# Mutating a nanobody against the sulfurtransferase TusA

The target is bacterial TusA: MEELDLRGLICPLPVLKARKRLAGLPPGARVRILATDPKAREDFRHFCEVAGHRLLAVREEGGGVLVIEIERGG

The starting nanobody (VHH) is: EVQLLESGGGLVQPGGSLRLSCAASGFTDDDALMSWVRQAPGKGPEWVSGILVFSGRTYYADSVKGRFTISRDNSKNTLYLQMNSLRAEDTAVYYCAKGALRGNQLYIDYRGQGTLVTVSS

Modelled complex:
Amino acid sequence: MEELDLRGLICPLPVLKARKRLAGLPPGARVRILATDPKAREDFRHFCEVAGHRLLAVREEGGGVLVIEIERGG
Amino acid sequence: EVQLLESGGGLVQPGGSLRLSCAASGFTDDDALMSWVRQAPGKGPEWVSGILVFSGRTYYADSVKGRFTISRDNSKNTLYLQMNSLRAEDTAVYYCAKGALRGNQLYIDYRGQGTLVTVSS
């Protein structure tokens, strides 16, 4: 699973960068995203909804880090 | 050539409402953040609200949350700002702006001429 470290970035930057990375991967590819902006949880939920990706998991780890796992649709 | 043309500004009393429009043309990238930025007399620019073109996701400065609503008509490439419960401190020239991701940062690439909003009793 490819990992994308977006800690320290403020929304909407995490979604924009994740969108660009996912566009370069085949359908069914999975990406793990690290983010610290609390708005990222809803931003990525919304992103998956409109882009047709699967939101596999969202969990919070220590230090305010969100770990978000996405499967590219299509 | 990117062109951004704001309209809808005017004089309004406190508590009133205005709707600003921005006619946009000359770009096709869907990774843009379209924004409203305002500048009050004698002050620096203040970002007000933004919308992601590809998704419709919206963002607001704390100073306007609950009072302003950004929206976009995809078919007309027109950006709107509905401003309710206006206050004297909202008096400013309001600019439509187009930004894009360059590396790890968002940059404002283009800005319109602005439309003046005056909130005064």

The site is mostly helical. Target P12, L13, V15, L16, F47 and V50 offer hydrophobic surface, alongside basic K17 and R19, acidic E42 and D43, and polar H46. All three binder CDR loops reach it.

Structures and outcomes alike are computed predictions, not measurements. Numbering runs sequentially along each chain, without an antibody scheme. Each design mutates the current lead, the best binder so far, and is compared with it.

## R to Y at position 57

With R to Y at position 57, the binder is predicted to underperform the starting design. In CDR2, R57 forms a salt bridge with target D43 and rests against target H46. Tyrosine cannot supply that charge, but the mutant has no reliable modelled pose, so its contacts are unknown.

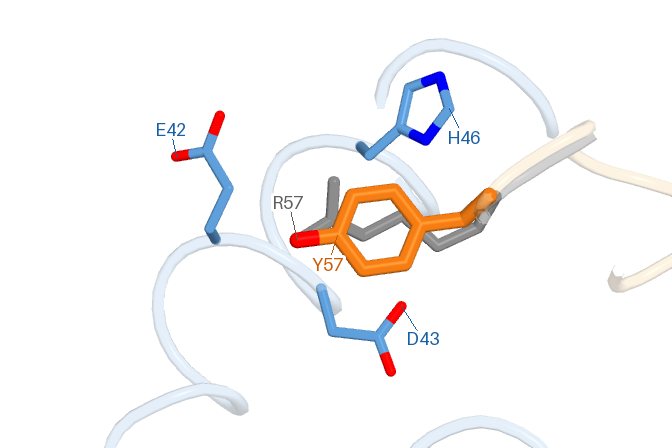
R to Y at position 57, with the old side chain gray, the new one orange, and target E42, D43 and H46 blue. The close-ups each come from a single predicted structure, whose polar contacts are dashed; the discussion ignores those that don't recur across predictions.

## L to M at position 101

L to M at position 101 is expected to improve binding. This CDR3 leucine lies against target L16 and K17. Methionine keeps both and adds target L13, probably because its longer, flexible chain reaches further across the hydrophobic surface. This becomes the current lead.

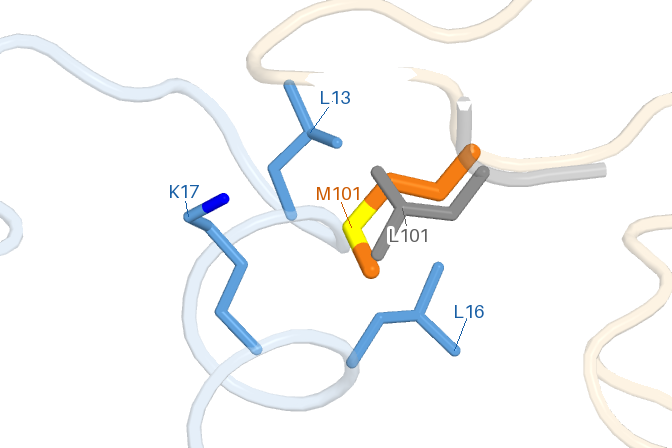
L to M at position 101, beside target L13, L16 and K17.

## G to F at position 99

G to F at position 99 is predicted to be favorable for binding. Neither residue at this CDR3 position steadily touches TusA, but binder L33 now meets target P12. The ring may act indirectly by shaping the loops. The mutation is carried forward.

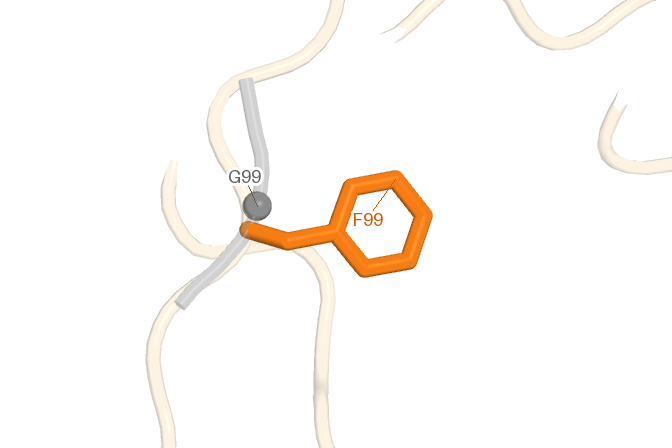
G to F at position 99, with no target residue near enough to draw.

## L to I at position 52, Y to Q at 59, M to L at 101

After L to I at position 52, Y to Q at 59 and M to L at 101, the modelled interface is plausibly far less stable. In the current lead, CDR2 residues L52 and Y59 both cover target P12, and Y59 hydrogen-bonds to target D43. The mutant cannot be placed with confidence, and the loss cannot be assigned to one mutation.

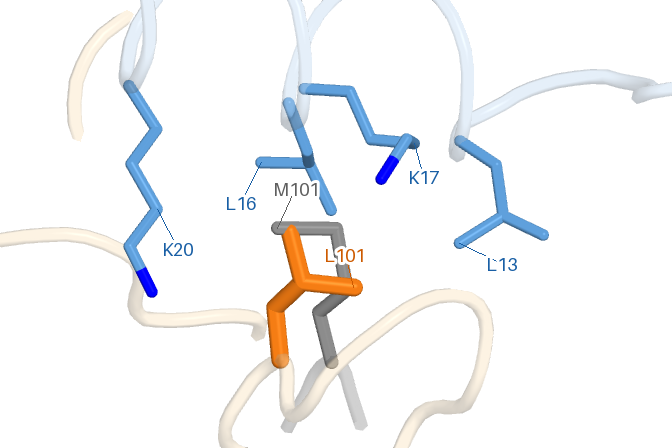
M to L at position 101, beside target L13, L16, K17 and K20.

## Y to W at position 59

Given Y to W at position 59, predicted binding drops sharply. Tryptophan still lies against target C11 and P12, but loses both the packing and the hydrogen bond with target D43. Tyrosine's hydroxyl seems to suit that carboxylate in a way the larger ring cannot reproduce.

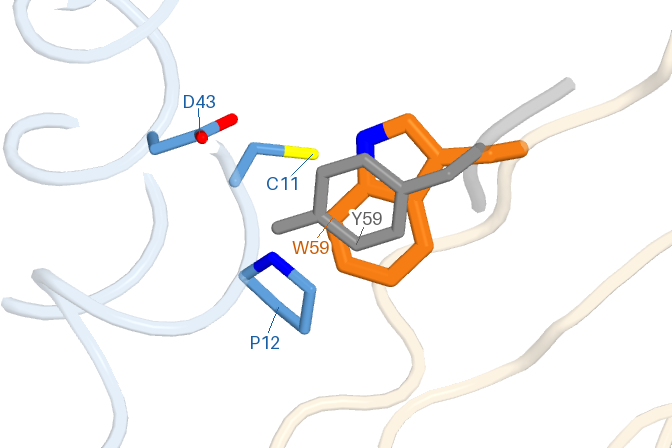
Y to W at position 59, beside target C11, P12 and D43.

## F to L at position 99

With F to L at position 99, the binder is predicted to perform like the current lead. Neither side chain has a lasting target contact, so any indirect benefit here may not require an aromatic ring. F99 stays.

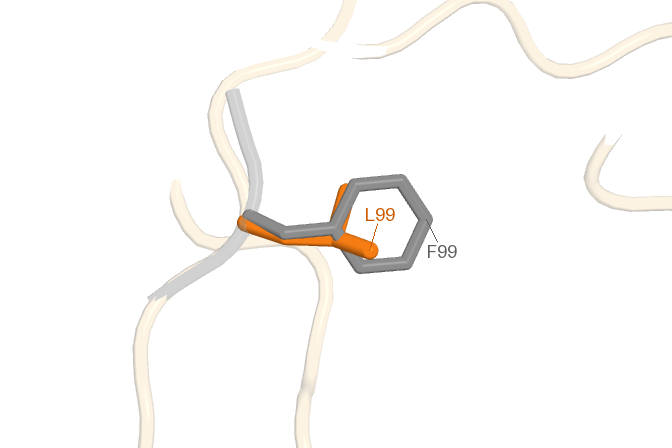
F to L at position 99, with no target residue near enough to draw.

## D to E at position 30, A to V at 100, Y to V at 107

D to E at position 30, A to V at 100 and Y to V at 107 are together expected to improve binding. In CDR1, the longer glutamate keeps the salt bridge to target R19. Both CDR3 positions lack steady target contacts before and after, so the contacts leave the gain unexplained. All three mutations join the current lead.

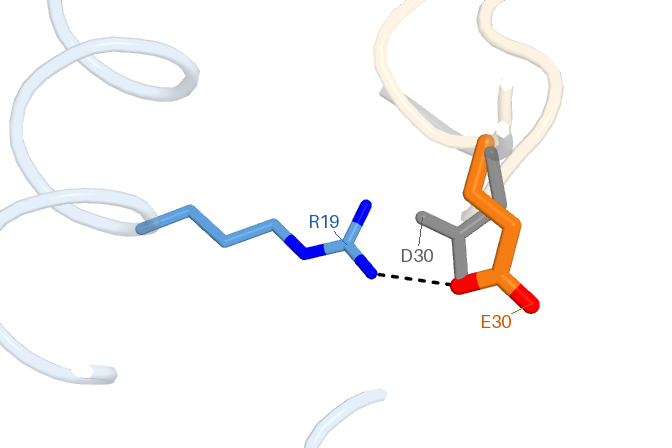
D to E at position 30, beside target R19.

## L to I at position 52

L to I at position 52 is computed to be unfavorable. Leucine spans target P12 and L16, whereas isoleucine reaches only P12, and binder F54 also loses target V15. Branching closer to the backbone apparently disturbs the fit of both binder residues.

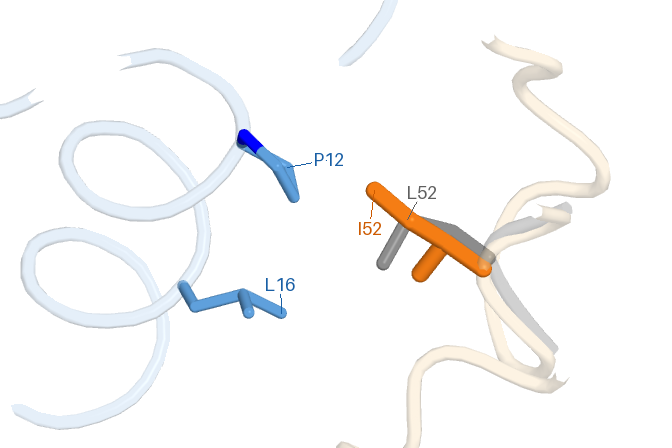
L to I at position 52, beside target P12 and L16.

## R to F at position 57, G to D at 103, N to D at 104

After R to F at position 57, G to D at 103 and N to D at 104, the predicted interface is plausibly much less stable. F57 lies against target E42, D43 and H46 but forms no salt bridge.

In CDR3, D103 loses glycine's backbone hydrogen bond to target K17. D104 gains a salt bridge to that lysine, replacing asparagine's hydrogen bond to it and its packing against target L9 and K17. The new charge pair seems not to repay the combined losses.

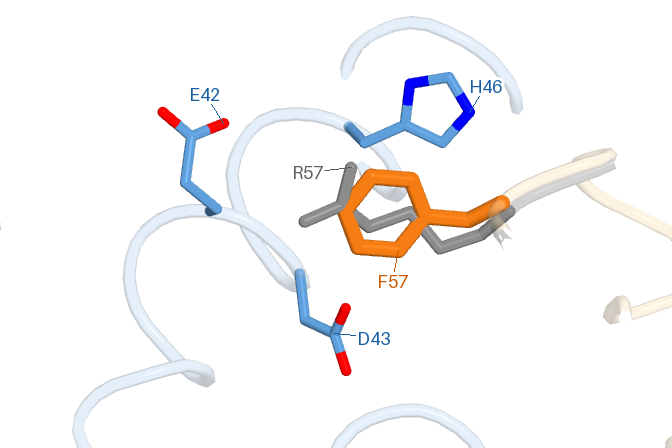
R to F at position 57, beside target E42, D43 and H46.

## S to N at position 55, R to N at 57, Q to R at 105

Given S to N at position 55, R to N at 57 and Q to R at 105, computed binding drops. N55 sits more fully against target H46 and V50, binder Y59 gains target K39, and position 105 still only grazes target L13. N57 hydrogen-bonds to target D43 and H46 but gives up the salt bridge, which may outweigh the added contacts.

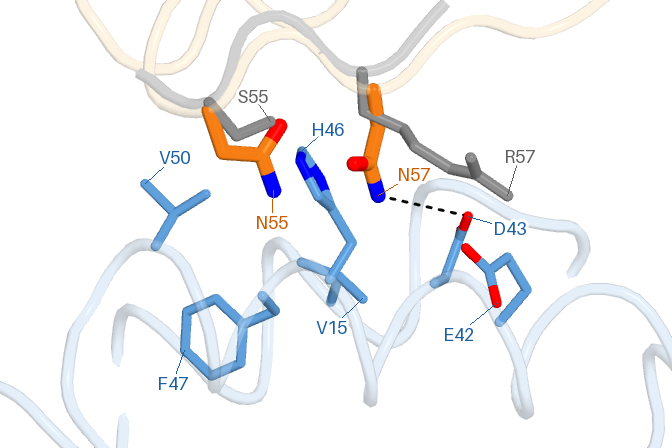
R to N at position 57 and S to N at 55, near target residues including D43, H46 and V50.

## E to D at position 30, F to G at 99, M to L at 101

E to D at position 30, F to G at 99 and M to L at 101, all reversions, are expected to weaken binding. D30 still pairs with target R19, but binder D31 loses its own bridge to that arginine. L101 gives up target L13, consistent with the earlier single mutation at this position.

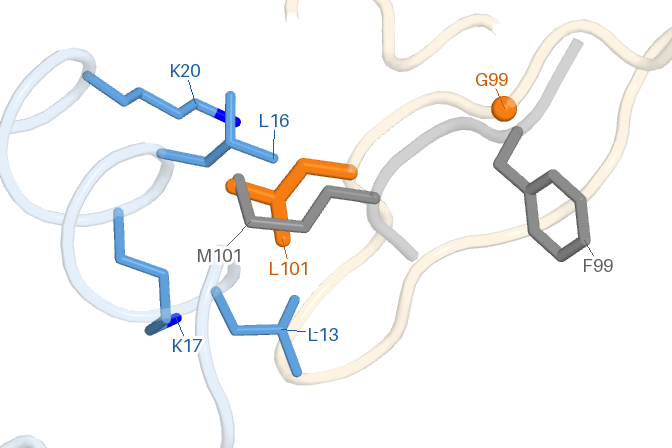
M to L at position 101 and F to G at 99, with target L13, L16, K17 and K20.

## F to I at position 54

F to I at position 54 is predicted to be strongly unfavorable. This CDR2 ring nestles against target V15, R19 and F47, and isoleucine retains only R19. It is probably too small to fill the space, and a new contact between binder R57 and target E42 does not compensate.

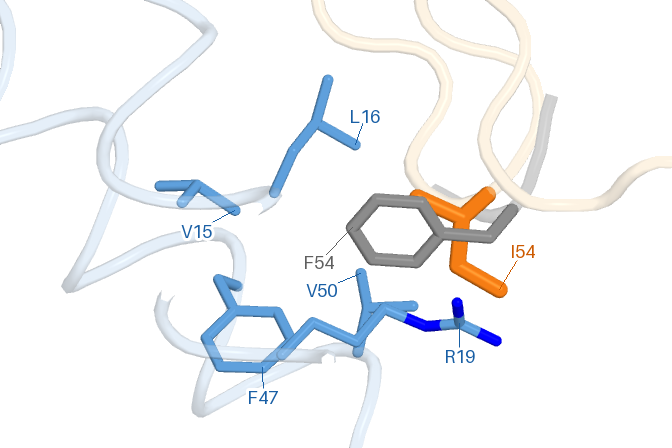
F to I at position 54, near target V15, R19 and F47.

## F to E at position 54

After F to E at position 54, the modelled interface is plausibly far less stable. Glutamate stays against target R19 and forms a salt bridge with it, but leaves target V15 and F47. Covering those nonpolar residues appears to matter more than pairing with the charge.

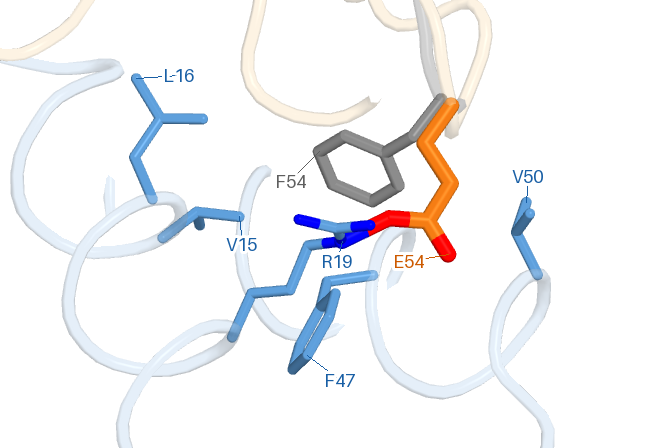
F to E at position 54, near target V15, R19 and F47.

## E to W at position 30, F to Y at 54, M to I at 101

Given E to W at position 30, F to Y at 54 and M to I at 101, predicted binding falls steeply. W30 trades the salt bridge with target R19 for packing and a backbone hydrogen bond. Y54 exchanges target V15 for V50, while I101 keeps methionine's partners. The lost bridge and V15 contact are likely costs, though neither is isolated here.

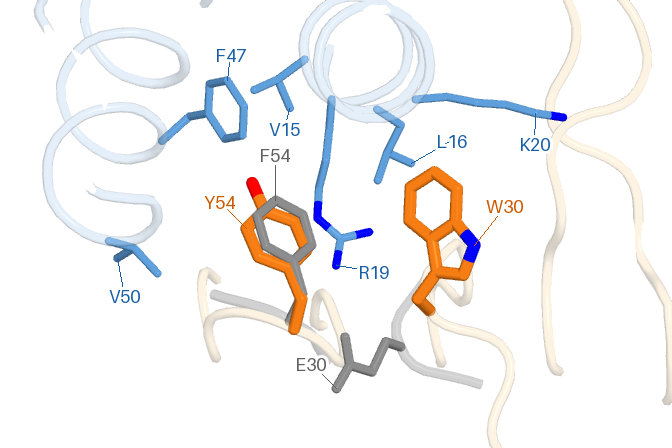
F to Y at position 54 and E to W at 30, near target V15, R19, F47 and V50.

## F to W at position 54

With F to W at position 54, the binder is predicted to underperform the current lead. Tryptophan keeps target R19 and F47 and adds V50, but misses V15, as every replacement here does. Retaining an aromatic ring against F47 may explain why it costs less than isoleucine or glutamate.

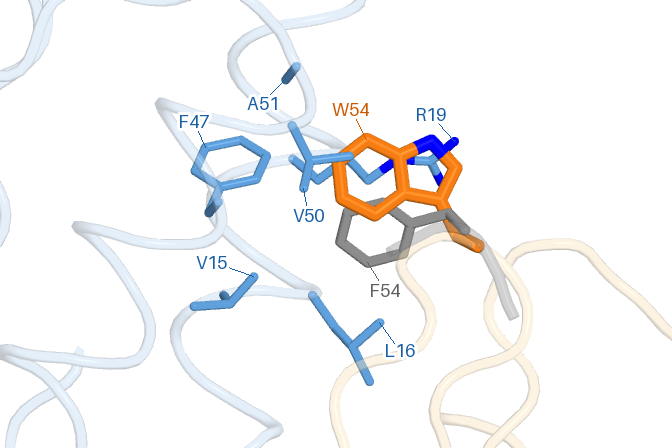
F to W at position 54, near target V15, R19, F47 and V50.

## R to Y at position 57, on the current lead

R to Y at position 57, now made on the current lead, is expected to weaken binding. This time a pose is available, with tyrosine lying along target E42, D43 and H46 and the salt bridge gone. A neutral ring seems a poor substitute for a positive charge on this acidic patch.

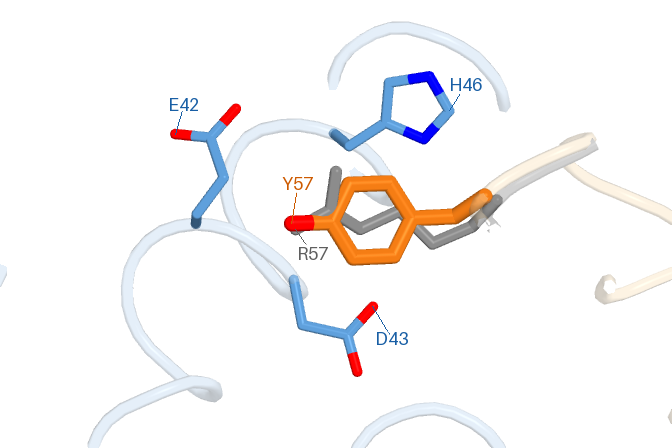
R to Y at position 57, beside target E42, D43 and H46.

## T to P at position 58, Q to E at 105, I to E at 108

T to P at position 58, Q to E at 105 and I to E at 108 together have no clear predicted effect. Positions 58 and 108 make no persistent target contact in either form, and 105 still just brushes target L13. Binder R57 picks up target E42 without evident benefit. The current lead is unchanged.

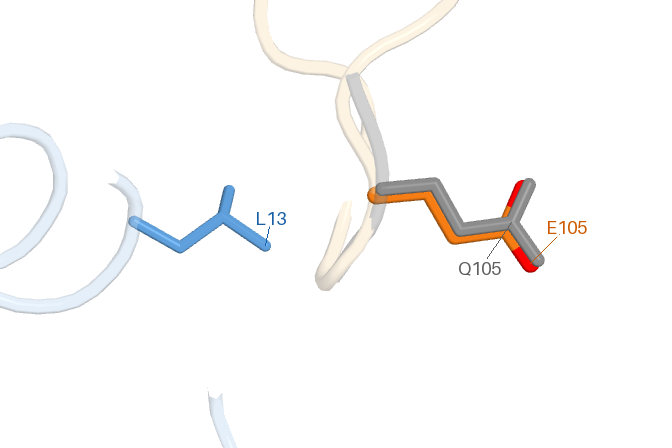
Q to E at position 105, beside target L13.

## V to A at position 100, M to I at 101, Q to E at 105

After V to A at position 100, M to I at 101 and Q to E at 105, the computed interface is plausibly less stable. Contacts at 100 and 105 are unchanged, and binder R57 adds packing against target D43. I101 holds target L13 and L16 but loses K17. That may contribute, although isoleucine keeps K17 in an earlier combination.

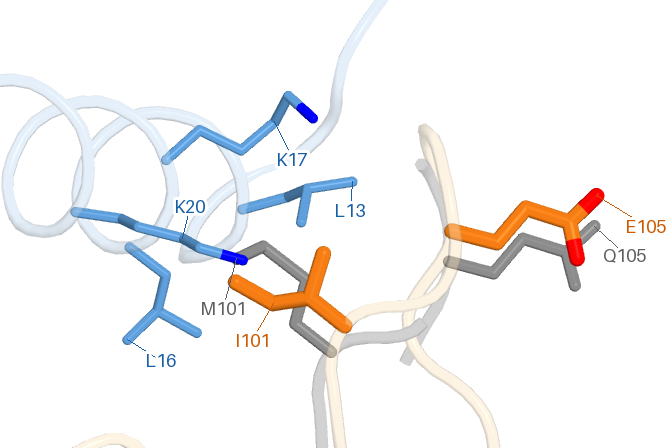
M to I at position 101 and Q to E at 105, with target L13, L16, K17 and K20.

## The final design

The best design combines D to E at position 30, G to F at 99, A to V at 100, L to M at 101 and Y to V at 107. It is predicted to bind far better than the start, with a confidently modelled interface.

Its sequence is: EVQLLESGGGLVQPGGSLRLSCAASGFTDEDALMSWVRQAPGKGPEWVSGILVFSGRTYYADSVKGRFTISRDNSKNTLYLQMNSLRAEDTAVYYCAKFVMRGNQLVIDYRGQGTLVTVSS

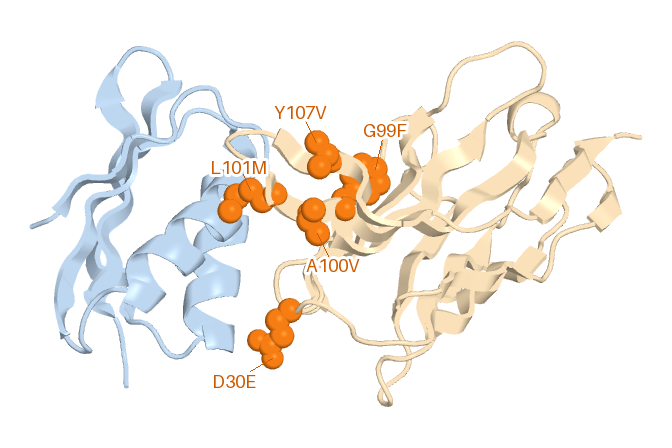
The final complex, with TusA pale blue, the binder pale orange, and side chains that differ from the start as orange spheres.

## What TusA wants from a binder

The predictions favor closely fitted nonpolar side chains: binder L52 across target P12 and L16, F54 against target V15, R19 and F47, and M101 along target L13, L16 and K17. Binder L33 and L106 add cover around target P12 but are untested.

Around this core, they favor arginine at 57 and tyrosine at 59, both engaging target D43. The best design also pairs acidic residues at 30 and 31 with target R19 and hydrogen-bonds G103 and N104 to target K17, though no single mutation tests these. Away from direct contact, phenylalanine at 99 is preferred to glycine, and leucine does about as well as phenylalanine.

The predictions argue against neutral residues at 57, isoleucine at 52, tryptophan at 59, and replacements at 54 that leave target V15 uncovered. In these models, a new contact or salt bridge does not make up for disturbing those anchors.